Side-chain changes in a nanobody against a DUF559 domain

The site considered here, on a bacterial DUF559 domain-containing protein, is a largely helical surface where nonpolar side chains lie among charged ones. A binder must cover the former without cutting the latter off from water and leaving them unpaired. All structures and binding effects described here are computational predictions, with no experimental measurement behind them.

Target sequence: MRQIIPYNPKLKELARQLRNQSTKSEIKLWQFLKGKQLKGYRFNRQKPLLNYIADFYCYELKLVIELNGYSHDFKDGQNRDFKKQQDLERAGLRVVRFTDNDVMDNIEGVVADLERIVNEIEESL

Starting nanobody: QVQLQESGGGLVQAGGSLRLSCAASGSLPRFYAMGWYRQAPGKQREFVAISSELLNYDAGSVKGRFTISRDNAKNTVYLQMNSLEPEDTAVYYCNVAQRAKRYWGQGTQVTVSA

This is the structural model for those sequences.
């Protein structure tokens, strides 16, 4: 039976607004995820999950991808990132993180890591 | 360590085609992606295409004219370049990345004459 992750419905409007305010790294990574390019898996941008909005989400893989910019180097941002990850993982999601520099300066490494992660998820099914 | 060897460059007239190859050797991780970049004189190195086991992607600037492919058995990536234009003149570099470290080939010159 497929499990649907609940989310706060008030986040739907915020998610739509955020899709118009994507960072350069989000735009770049999206070019590789959109259109089911990664082994036919569908990713969604700015997806509400629980009380959070995930940068990228694939339901079939239960995979969340988060991009961390330099603004997340502040203490409060790091605490929110840690809590967000814990809450999403407790809901059965796998959360992976890349920095903006990873995406902008090492896209080959990001793609390789994502393929490794997809393989790990598929083997655990 | 990883070593990369590009080949297939040369001189071609506008409208022509070339096929670049890049063979990787050494200690490759099980999951890796290889990219093609180019650098024209006086310009910064720019992304052209990437290929991995699950993904092929080319930049919008070359969309429809260049096709990337990969032979996993030979750890080799190819760049088929069609409808070449003088603006495609550059040194073409292959790369592969291991997390924090990038490996680059020596480059192969592509020159497109009018």
């Amino acid at each position: 039976m497929r499990q649907i992750i609940p989310y706060n419905p008030k986040l739907k409007e915020l998610a739509r607004q955020l899709r118009n305010q994507s960072t350069k790294s989000e735009i770049k990574l999206w070019q590789f995820l959109k259109g089911k390019q990664l082994k036919g898996y569908r990713f969604n941008r700015q997806k509400p999950l629980l009380n959070y909005i995930a940068d990228f989400y694939c339901y079939e893989l239960k995979l969340v991808i988060e991009l961390n910019g330099y603004s997340h180097d502040f203490k409060d941002g790091q605490n929110r990132d840690f809590k967000k990850q814990q809450d999403l993982e407790r809901a059965g999601l796998r959360v992976v993180r890349f920095t903006d520099n990873d995406v902008m300066d090492n896209i080959e490494g990001v793609v390789a890591d994502l393929e490794r992660i997809v393989n790990e998820i598929e083997e655990s099914l | 360590q990883v070593q990369l060897q590009e080949s297939g460059g040369g001189l071609v007239q506008a409208g022509g085609s070339l096929r670049l190859s890049c063979a990787a050797s050494g200690s490759l991780p099980r999951f890796y992606a290889m990219g093609w970049y180019r650098q024209a004189p006086g310009k910064q190195r720019e992304f052209v295409a990437i290929s991995s086991e699950l993904l092929n992607y080319d930049a919008g600037s070359v969309k429809g004219r260049f096709t990337i492919s990969r032979d996993n058995a030979k750890n080799t990536v190819y760049l088929q370049m069609n409808s070449l234009e003088p603006e495609d003149t550059a040194v073409y570099y292959c790369n592969v990345a291991q997390r924090a470290k990038r490996y680059w080939g020596q480059g192969t010159q592509v020159t497109v004459s009018a």

Both chains are numbered sequentially, without an antibody numbering scheme. Every change is made in the nanobody, and each mutant is compared with the template, the best design up to that point.

The first mutant combines F31→L in CDR1 with A100→P and R102→Y in CDR3, and is much less likely to bind, by the model. In the template, F31 lies against target E115, R116 and N119, A100 grazes target N106, and R102 forms a salt bridge with target E108 and a hydrogen bond to the target's D105 backbone. The mutant cannot be placed with confidence. A lost ring, a stiffened loop or a lost charge could each be responsible.

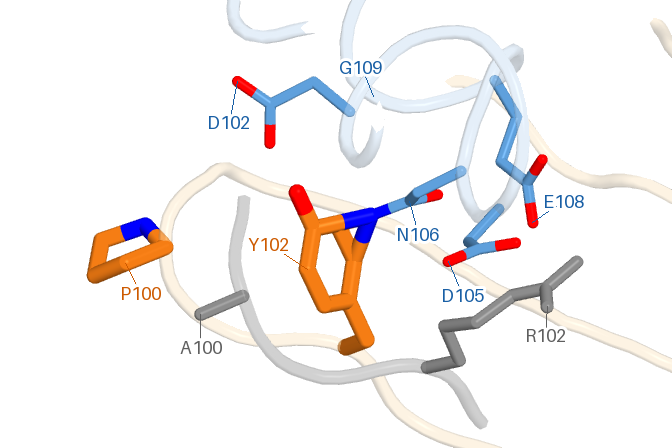
R102→Y and A100→P near target D105, N106 and E108, with old side chains in gray, new ones in orange and target residues in blue. These views use one predicted model apiece and draw its polar contacts as dashes; a bond that most other predictions lack is treated as absent in the text.

With A33→R and G35→S in CDR1, predicted affinity is far lower. A33 rests on target E108 and V111, and G35 just reaches the same glutamate. No reliable pose emerges. Arginine might seem a natural partner for E108, but there is probably little room where such small residues sit, although neither change is tested alone.

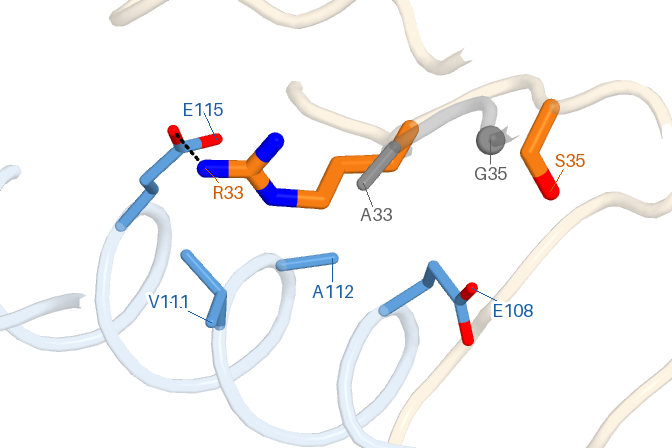
A33→R and G35→S beside target E108, V111 and A112.

L55→Q, in CDR2, comes out behind in the prediction. The leucine covers target F32, Q37 and V111. Glutamine stays against Q37 and hydrogen-bonds to its backbone but leaves the two nonpolar residues, and binder I50 also loses V111. In this setting the new bond apparently does not repay the lost packing.

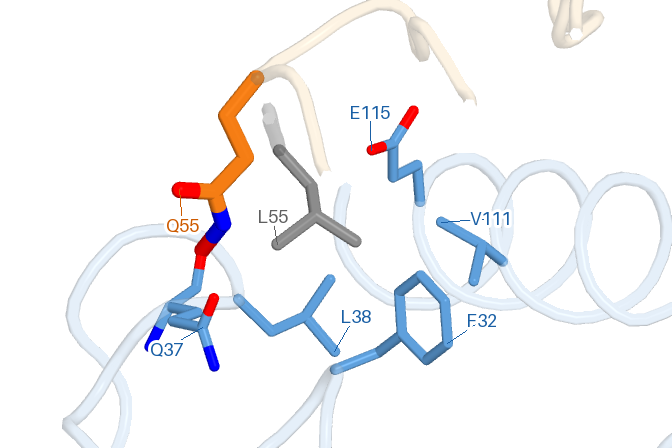
L55→Q among target F32, Q37 and V111.

When CDR2 takes I50→L, the modelled interaction gets stronger, and this mutant becomes the template. Both side chains pack against target F32, I107, E108 and V111, while binder L55 now loses F32 and Q37. The contacts alone do not explain the gain. Leucine branches farther from the backbone and may fit this mostly nonpolar patch more comfortably.

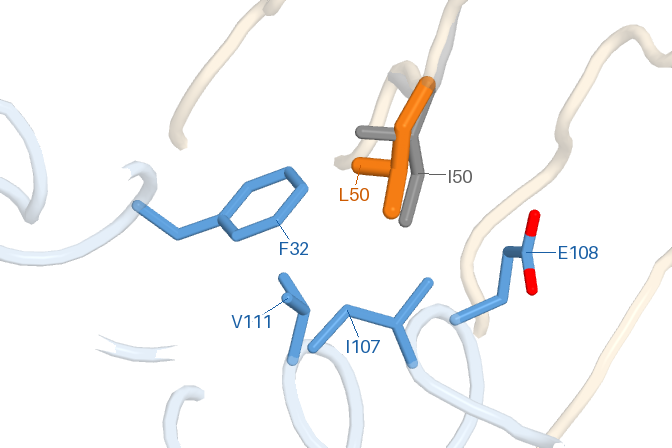
I50→L against target F32, I107, E108 and V111.

Together, L50→N and L55→I in CDR2 and R99→N in CDR3 are expected to hurt greatly. In the template, R99 makes salt bridges with target D102 and D113, lies on target F98 and hydrogen-bonds to the target's R97 backbone. Asparagine has neither the charge nor the length for this, and is also a polar substitute for L50. The model finds no convincing complex, so the loss cannot be divided among the changes.

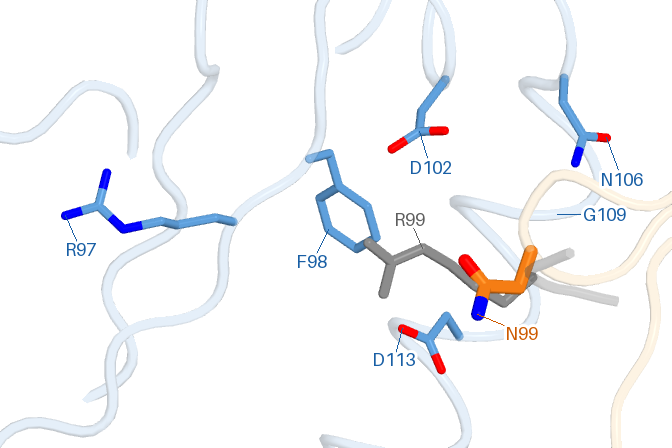
R99→N laid onto the earlier design's pose, near target R97, F98, D102 and D113.

Y32→D, in CDR1, leaves the nanobody far less likely to bind, by the model. The tyrosine only brushes target A112, yet without it there is no dependable pose. So light a contact does not account for the result. The ring may support the loop, or aspartate may be repelled by this acid-rich helix.

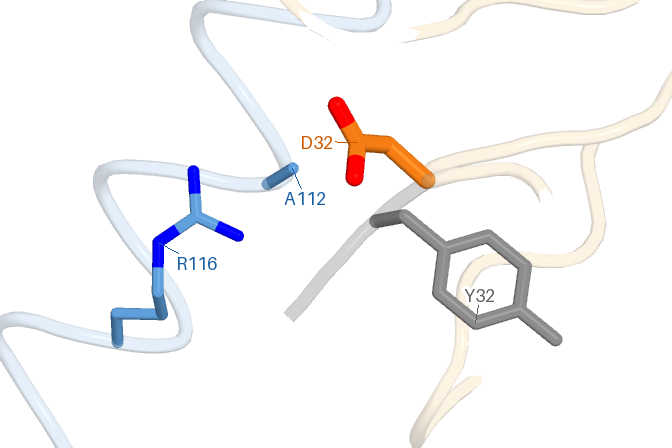
Y32→D near target A112 and R116.

Pairing Y32→D with L55→S also gives much lower predicted affinity. Here the nanobody settles in a shifted pose, with D32 making no lasting contact. S55 gives up target V111 and hydrogen-bonds to the backbone of target K39, while binder Y57 gains target Q37, L38 and V111. Binder F31 loses its hold on target E115, R116 and N119, which suggests that CDR1 is displaced.

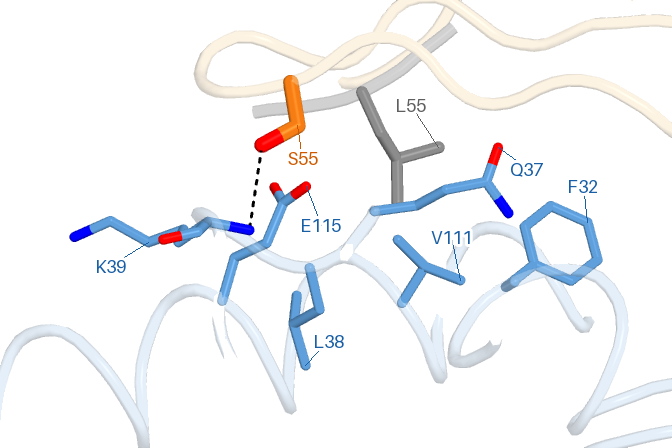
L55→S near target Q37, L38, K39 and V111.

On its own, L55→S makes the modelled interaction weaker. Serine trades the contact with target V111 for a hydrogen bond to the target's Q37 backbone. Binder L50 also loses target I107 and V111, and binder L54 loses target L38, so the smaller side chain seems to loosen its neighbours' packing.

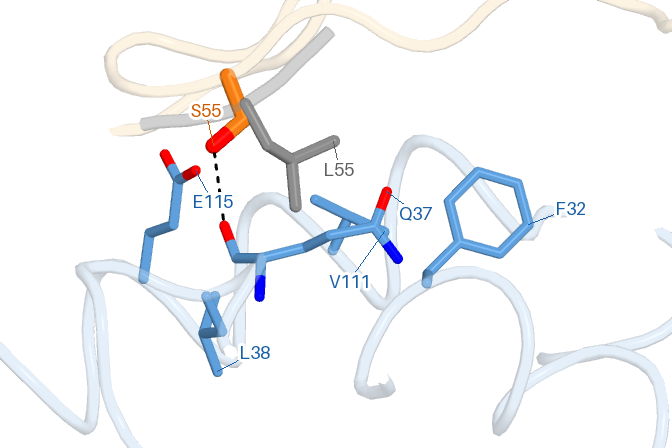
L55→S beside target F32, Q37 and V111.

The CDR3 pair A100→R and K101→S comes out ahead in the prediction, and both changes enter the template. Position 100 has no steady contact with the target before or after, and S101 merely grazes target N106 where lysine made no stable contact. The interface offers no clear explanation. Moving the positive charge along the loop may alter its preferred shape.

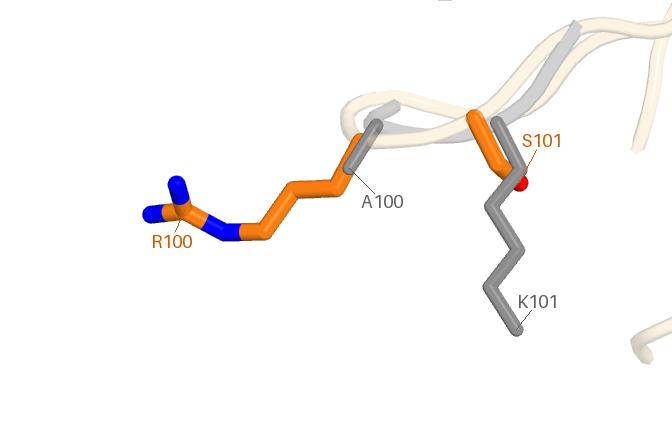
K101→S and A100→R, with no target residue close enough to be drawn.

For E53→F in CDR2 with R99→T in CDR3, predicted affinity is lower. Phenylalanine keeps the backbone hydrogen bond from position 53 to target E115 and removes a close approach of like charges. Threonine, however, offers only a hydrogen bond to target D113 in place of the arginine's salt bridges and packing. Elsewhere, binder F47 gains target I107 and binder L54 loses target L38. The missing arginine is the likelier cost, though it is not isolated.

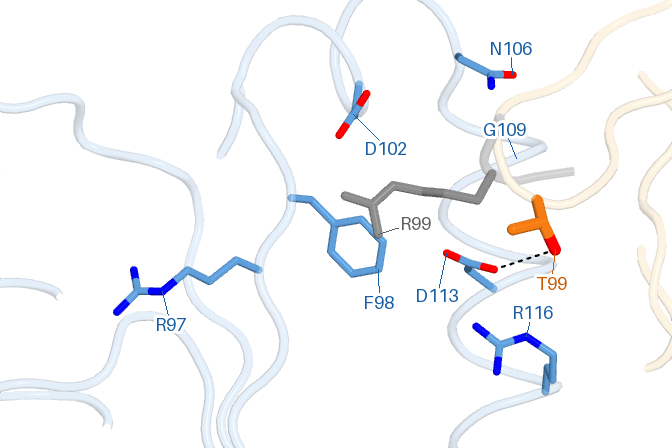
R99→T near target F98, D102, N106 and D113.

L55→S, now made in the template carrying R100 and S101, falls far behind in the prediction. Serine again exchanges target V111 for the target's Q37 backbone, and binder L50 and L54 again lose target I107 and L38, respectively. Binder Y57 moves from target Q31 to Q37. These contacts resemble the earlier ones and do not explain the larger penalty.

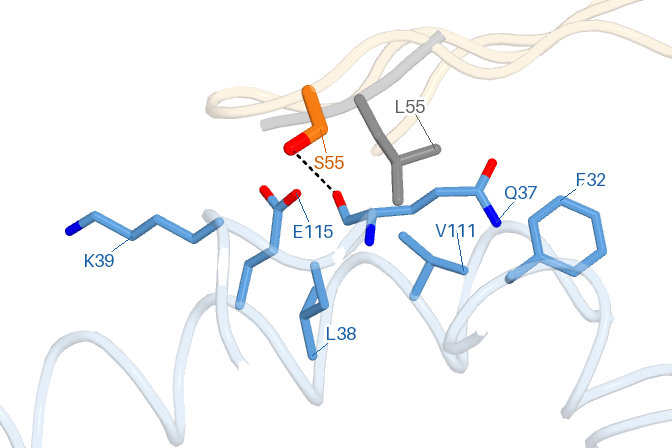
L55→S near target Q37, L38 and V111.

Introducing Y32→R and A33→K into CDR1 is expected to hurt severely. Y32 lightly touches target A112 and A33 sits against target E108, whereas the mutant has no trustworthy pose. Positive charge seems insufficient even opposite an acidic surface, perhaps because lysine is too long for the alanine's place or because the loop needs its tyrosine.

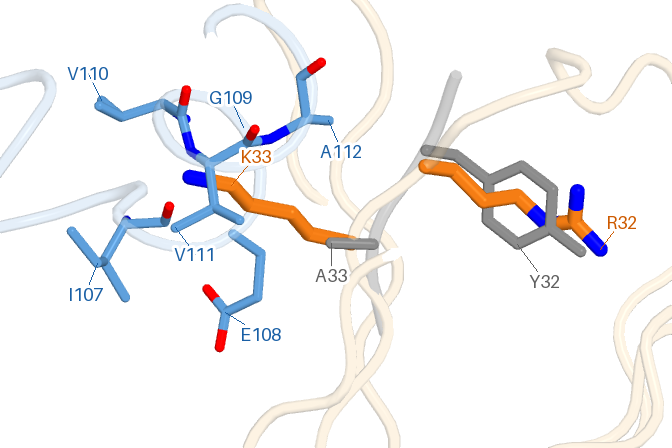
A33→K and Y32→R laid onto the earlier design's pose, near target E108, V111 and A112.

With G35→K in CDR1 and R99→E in CDR3, the design is much less likely to bind, by the model. No pose is well supported. In the template's geometry, lysine would have to fit where glycine just meets target E108, and glutamate would face target D102 and D113, turning attraction into repulsion. Either could be enough.

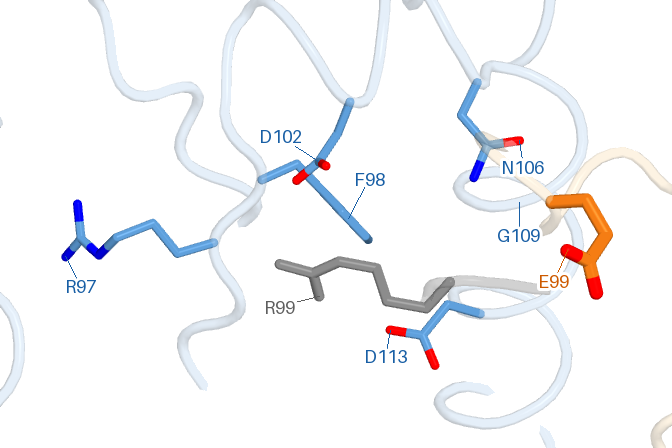
R99→E laid onto the earlier design's pose, near target F98, D102 and D113.

The modelled interaction gets far weaker with F31→S in CDR1 and L50→I in CDR2. The phenylalanine's packing on target E115, R116 and N119 dwindles to light contact between serine and target A112 and R116. Isoleucine keeps target F32, E108 and V111 but misses I107. A broad ring can cover the nonpolar stems of polar side chains, as serine cannot.

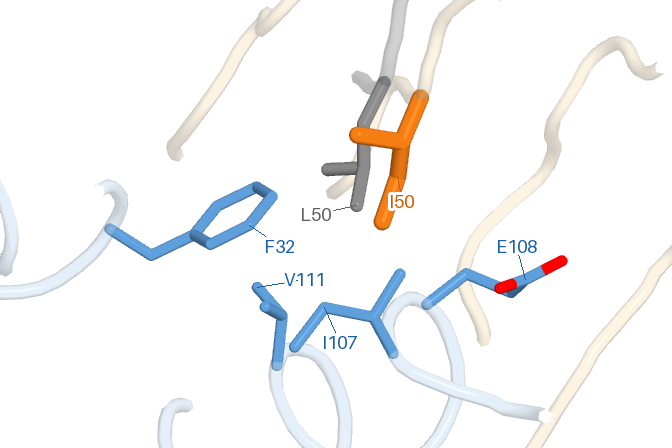
L50→I among target F32, I107, E108 and V111.

L50→I alone gives lower predicted affinity. Target I107 again drops out of contact, although isoleucine reached it in the starting design, so fit is a safer explanation than reach. The penalty is milder than in the preceding mutant, which suggests that F31→S carried a cost of its own.

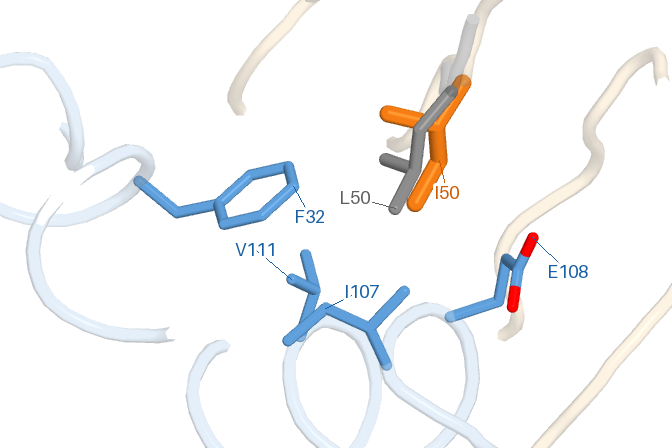
L50→I facing target F32, I107 and V111.

A97→L, in CDR3, comes out far behind in the prediction. Alanine packs against target E108, whereas leucine lies on target N106. Binder N95 loses E108 as well, Q98 loses its backbone hydrogen bond to N106, and R99 loses its bond to the target's R97 backbone. Binder L55 gains target Q37, but the added bulk appears to pry CDR3 out of place.

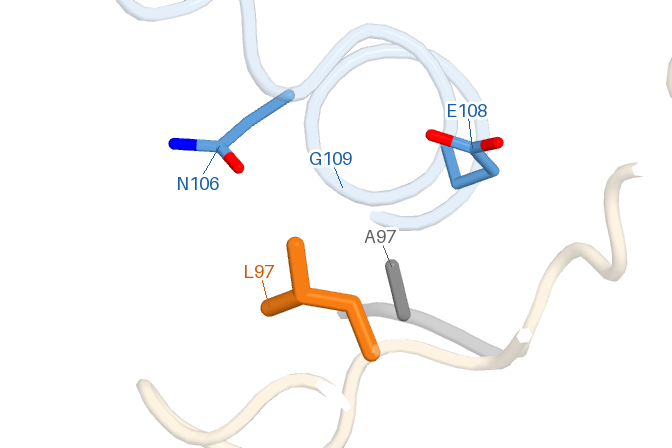
A97→L near target N106, E108 and G109.

Combining F31→Y and A33→R in CDR1 makes predicted affinity much lower. The model cannot settle on a complex, so no new contacts can be set against those of F31 with the target helix or A33 with target E108. Tyrosine keeps the ring, and every mutant with a long basic residue at 33 has lost its pose. Arginine is therefore the stronger suspect, though never tested alone.

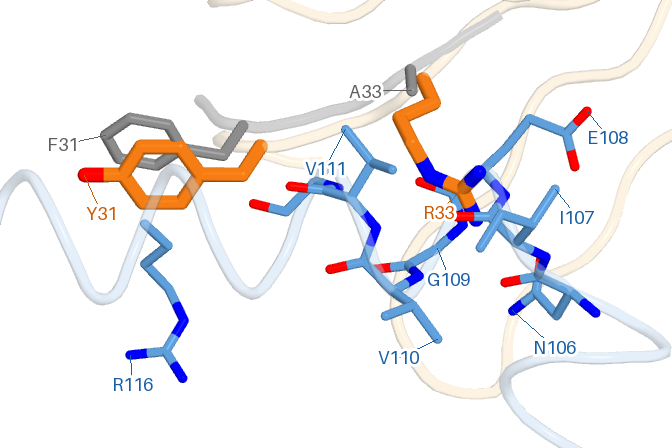
F31→Y and A33→R laid onto the earlier design's pose, near target E108, V111, A112 and R116.

A mutant with L54→F and L55→S in CDR2 and R102→L in CDR3 is more likely to bind, by the model, and becomes the template. F54 loses the leucine's contact with target L38 but keeps target K39 and E115, including its backbone hydrogen bond to E115. S55 bonds to the target's Q37 backbone, and binder Y57 leaves target Q31 to cover Q37 and V111. Binder E53 no longer crowds the like charge of E115. L102 gives up the arginine's bond to the target's D105 backbone and only skims that region. Serine at 55 was unfavorable alone, so its effect seems to depend on its neighbours, perhaps on Y57 taking over V111. No single change can be credited.

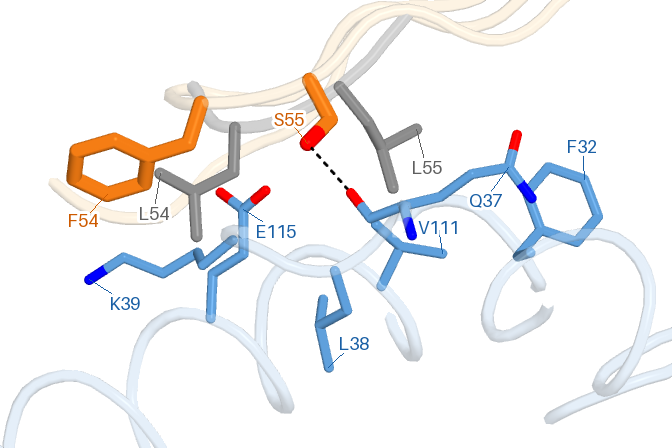
L54→F and L55→S beside target Q37, K39, V111 and E115.

S55→G with Y57→F, both in CDR2, makes the modelled interaction much weaker. Glycine loses the hydrogen bond to target Q37 and only grazes target E115. F57 keeps target F32 and Q37 but not V111, and binder F54 loses its backbone bond to E115. A more flexible loop and poorer cover of V111 are both plausible causes, and the template is retained.

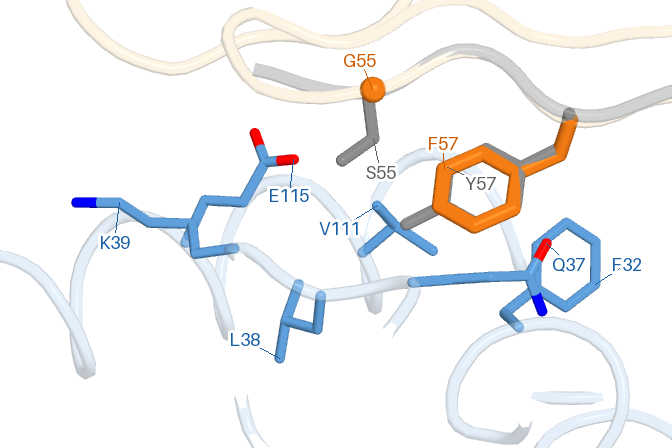
Y57→F and S55→G near target F32, Q37, V111 and E115.

The best design overall carries I50→L, L54→F, L55→S, A100→R, K101→S and R102→L. Its predicted affinity is far higher than that of the starting nanobody, and its interface is modelled with confidence.

Final sequence: QVQLQESGGGLVQAGGSLRLSCAASGSLPRFYAMGWYRQAPGKQREFVALSSEFSNYDAGSVKGRFTISRDNAKNTVYLQMNSLEPEDTAVYYCNVAQRRSLYWGQGTQVTVSA

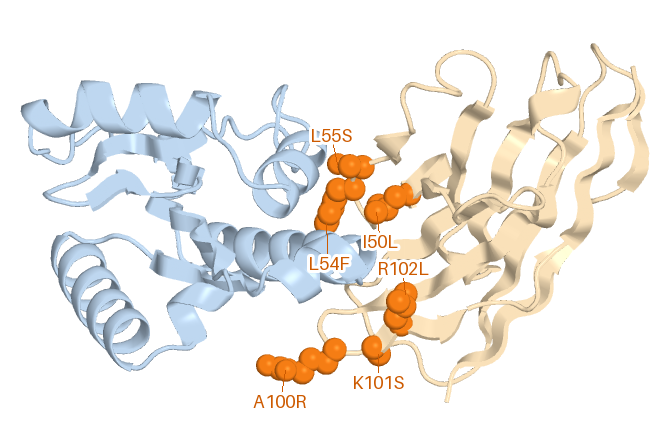
The whole final complex, with the target in pale blue, the binder in pale orange and side chains that differ from the start as orange spheres.

The predictions favor nonpolar cover for target F32, I107 and V111, supplied by binder L50, which outperforms isoleucine, together with F47 and Y57. They favor a ring at binder position 31 against target E115, R116 and N119, tyrosine at 32, and arginine at 99 between target D102 and D113. In the best model, target E108 takes hydrogen bonds from binder Y37 and N95, with small residues at 33, 35 and 97 close by, while target E115 bonds to binder S52 and the CDR2 backbone. Serine at 55 is favored only in the design that also carries F54 and L102.

The predictions disfavor bulk near target E108, even when it brings the opposite charge, as well as loss of binder R99 and polar changes that leave target V111 uncovered. The evidence is most direct at binder positions 32, 50, 55 and 97, where changes were tested singly.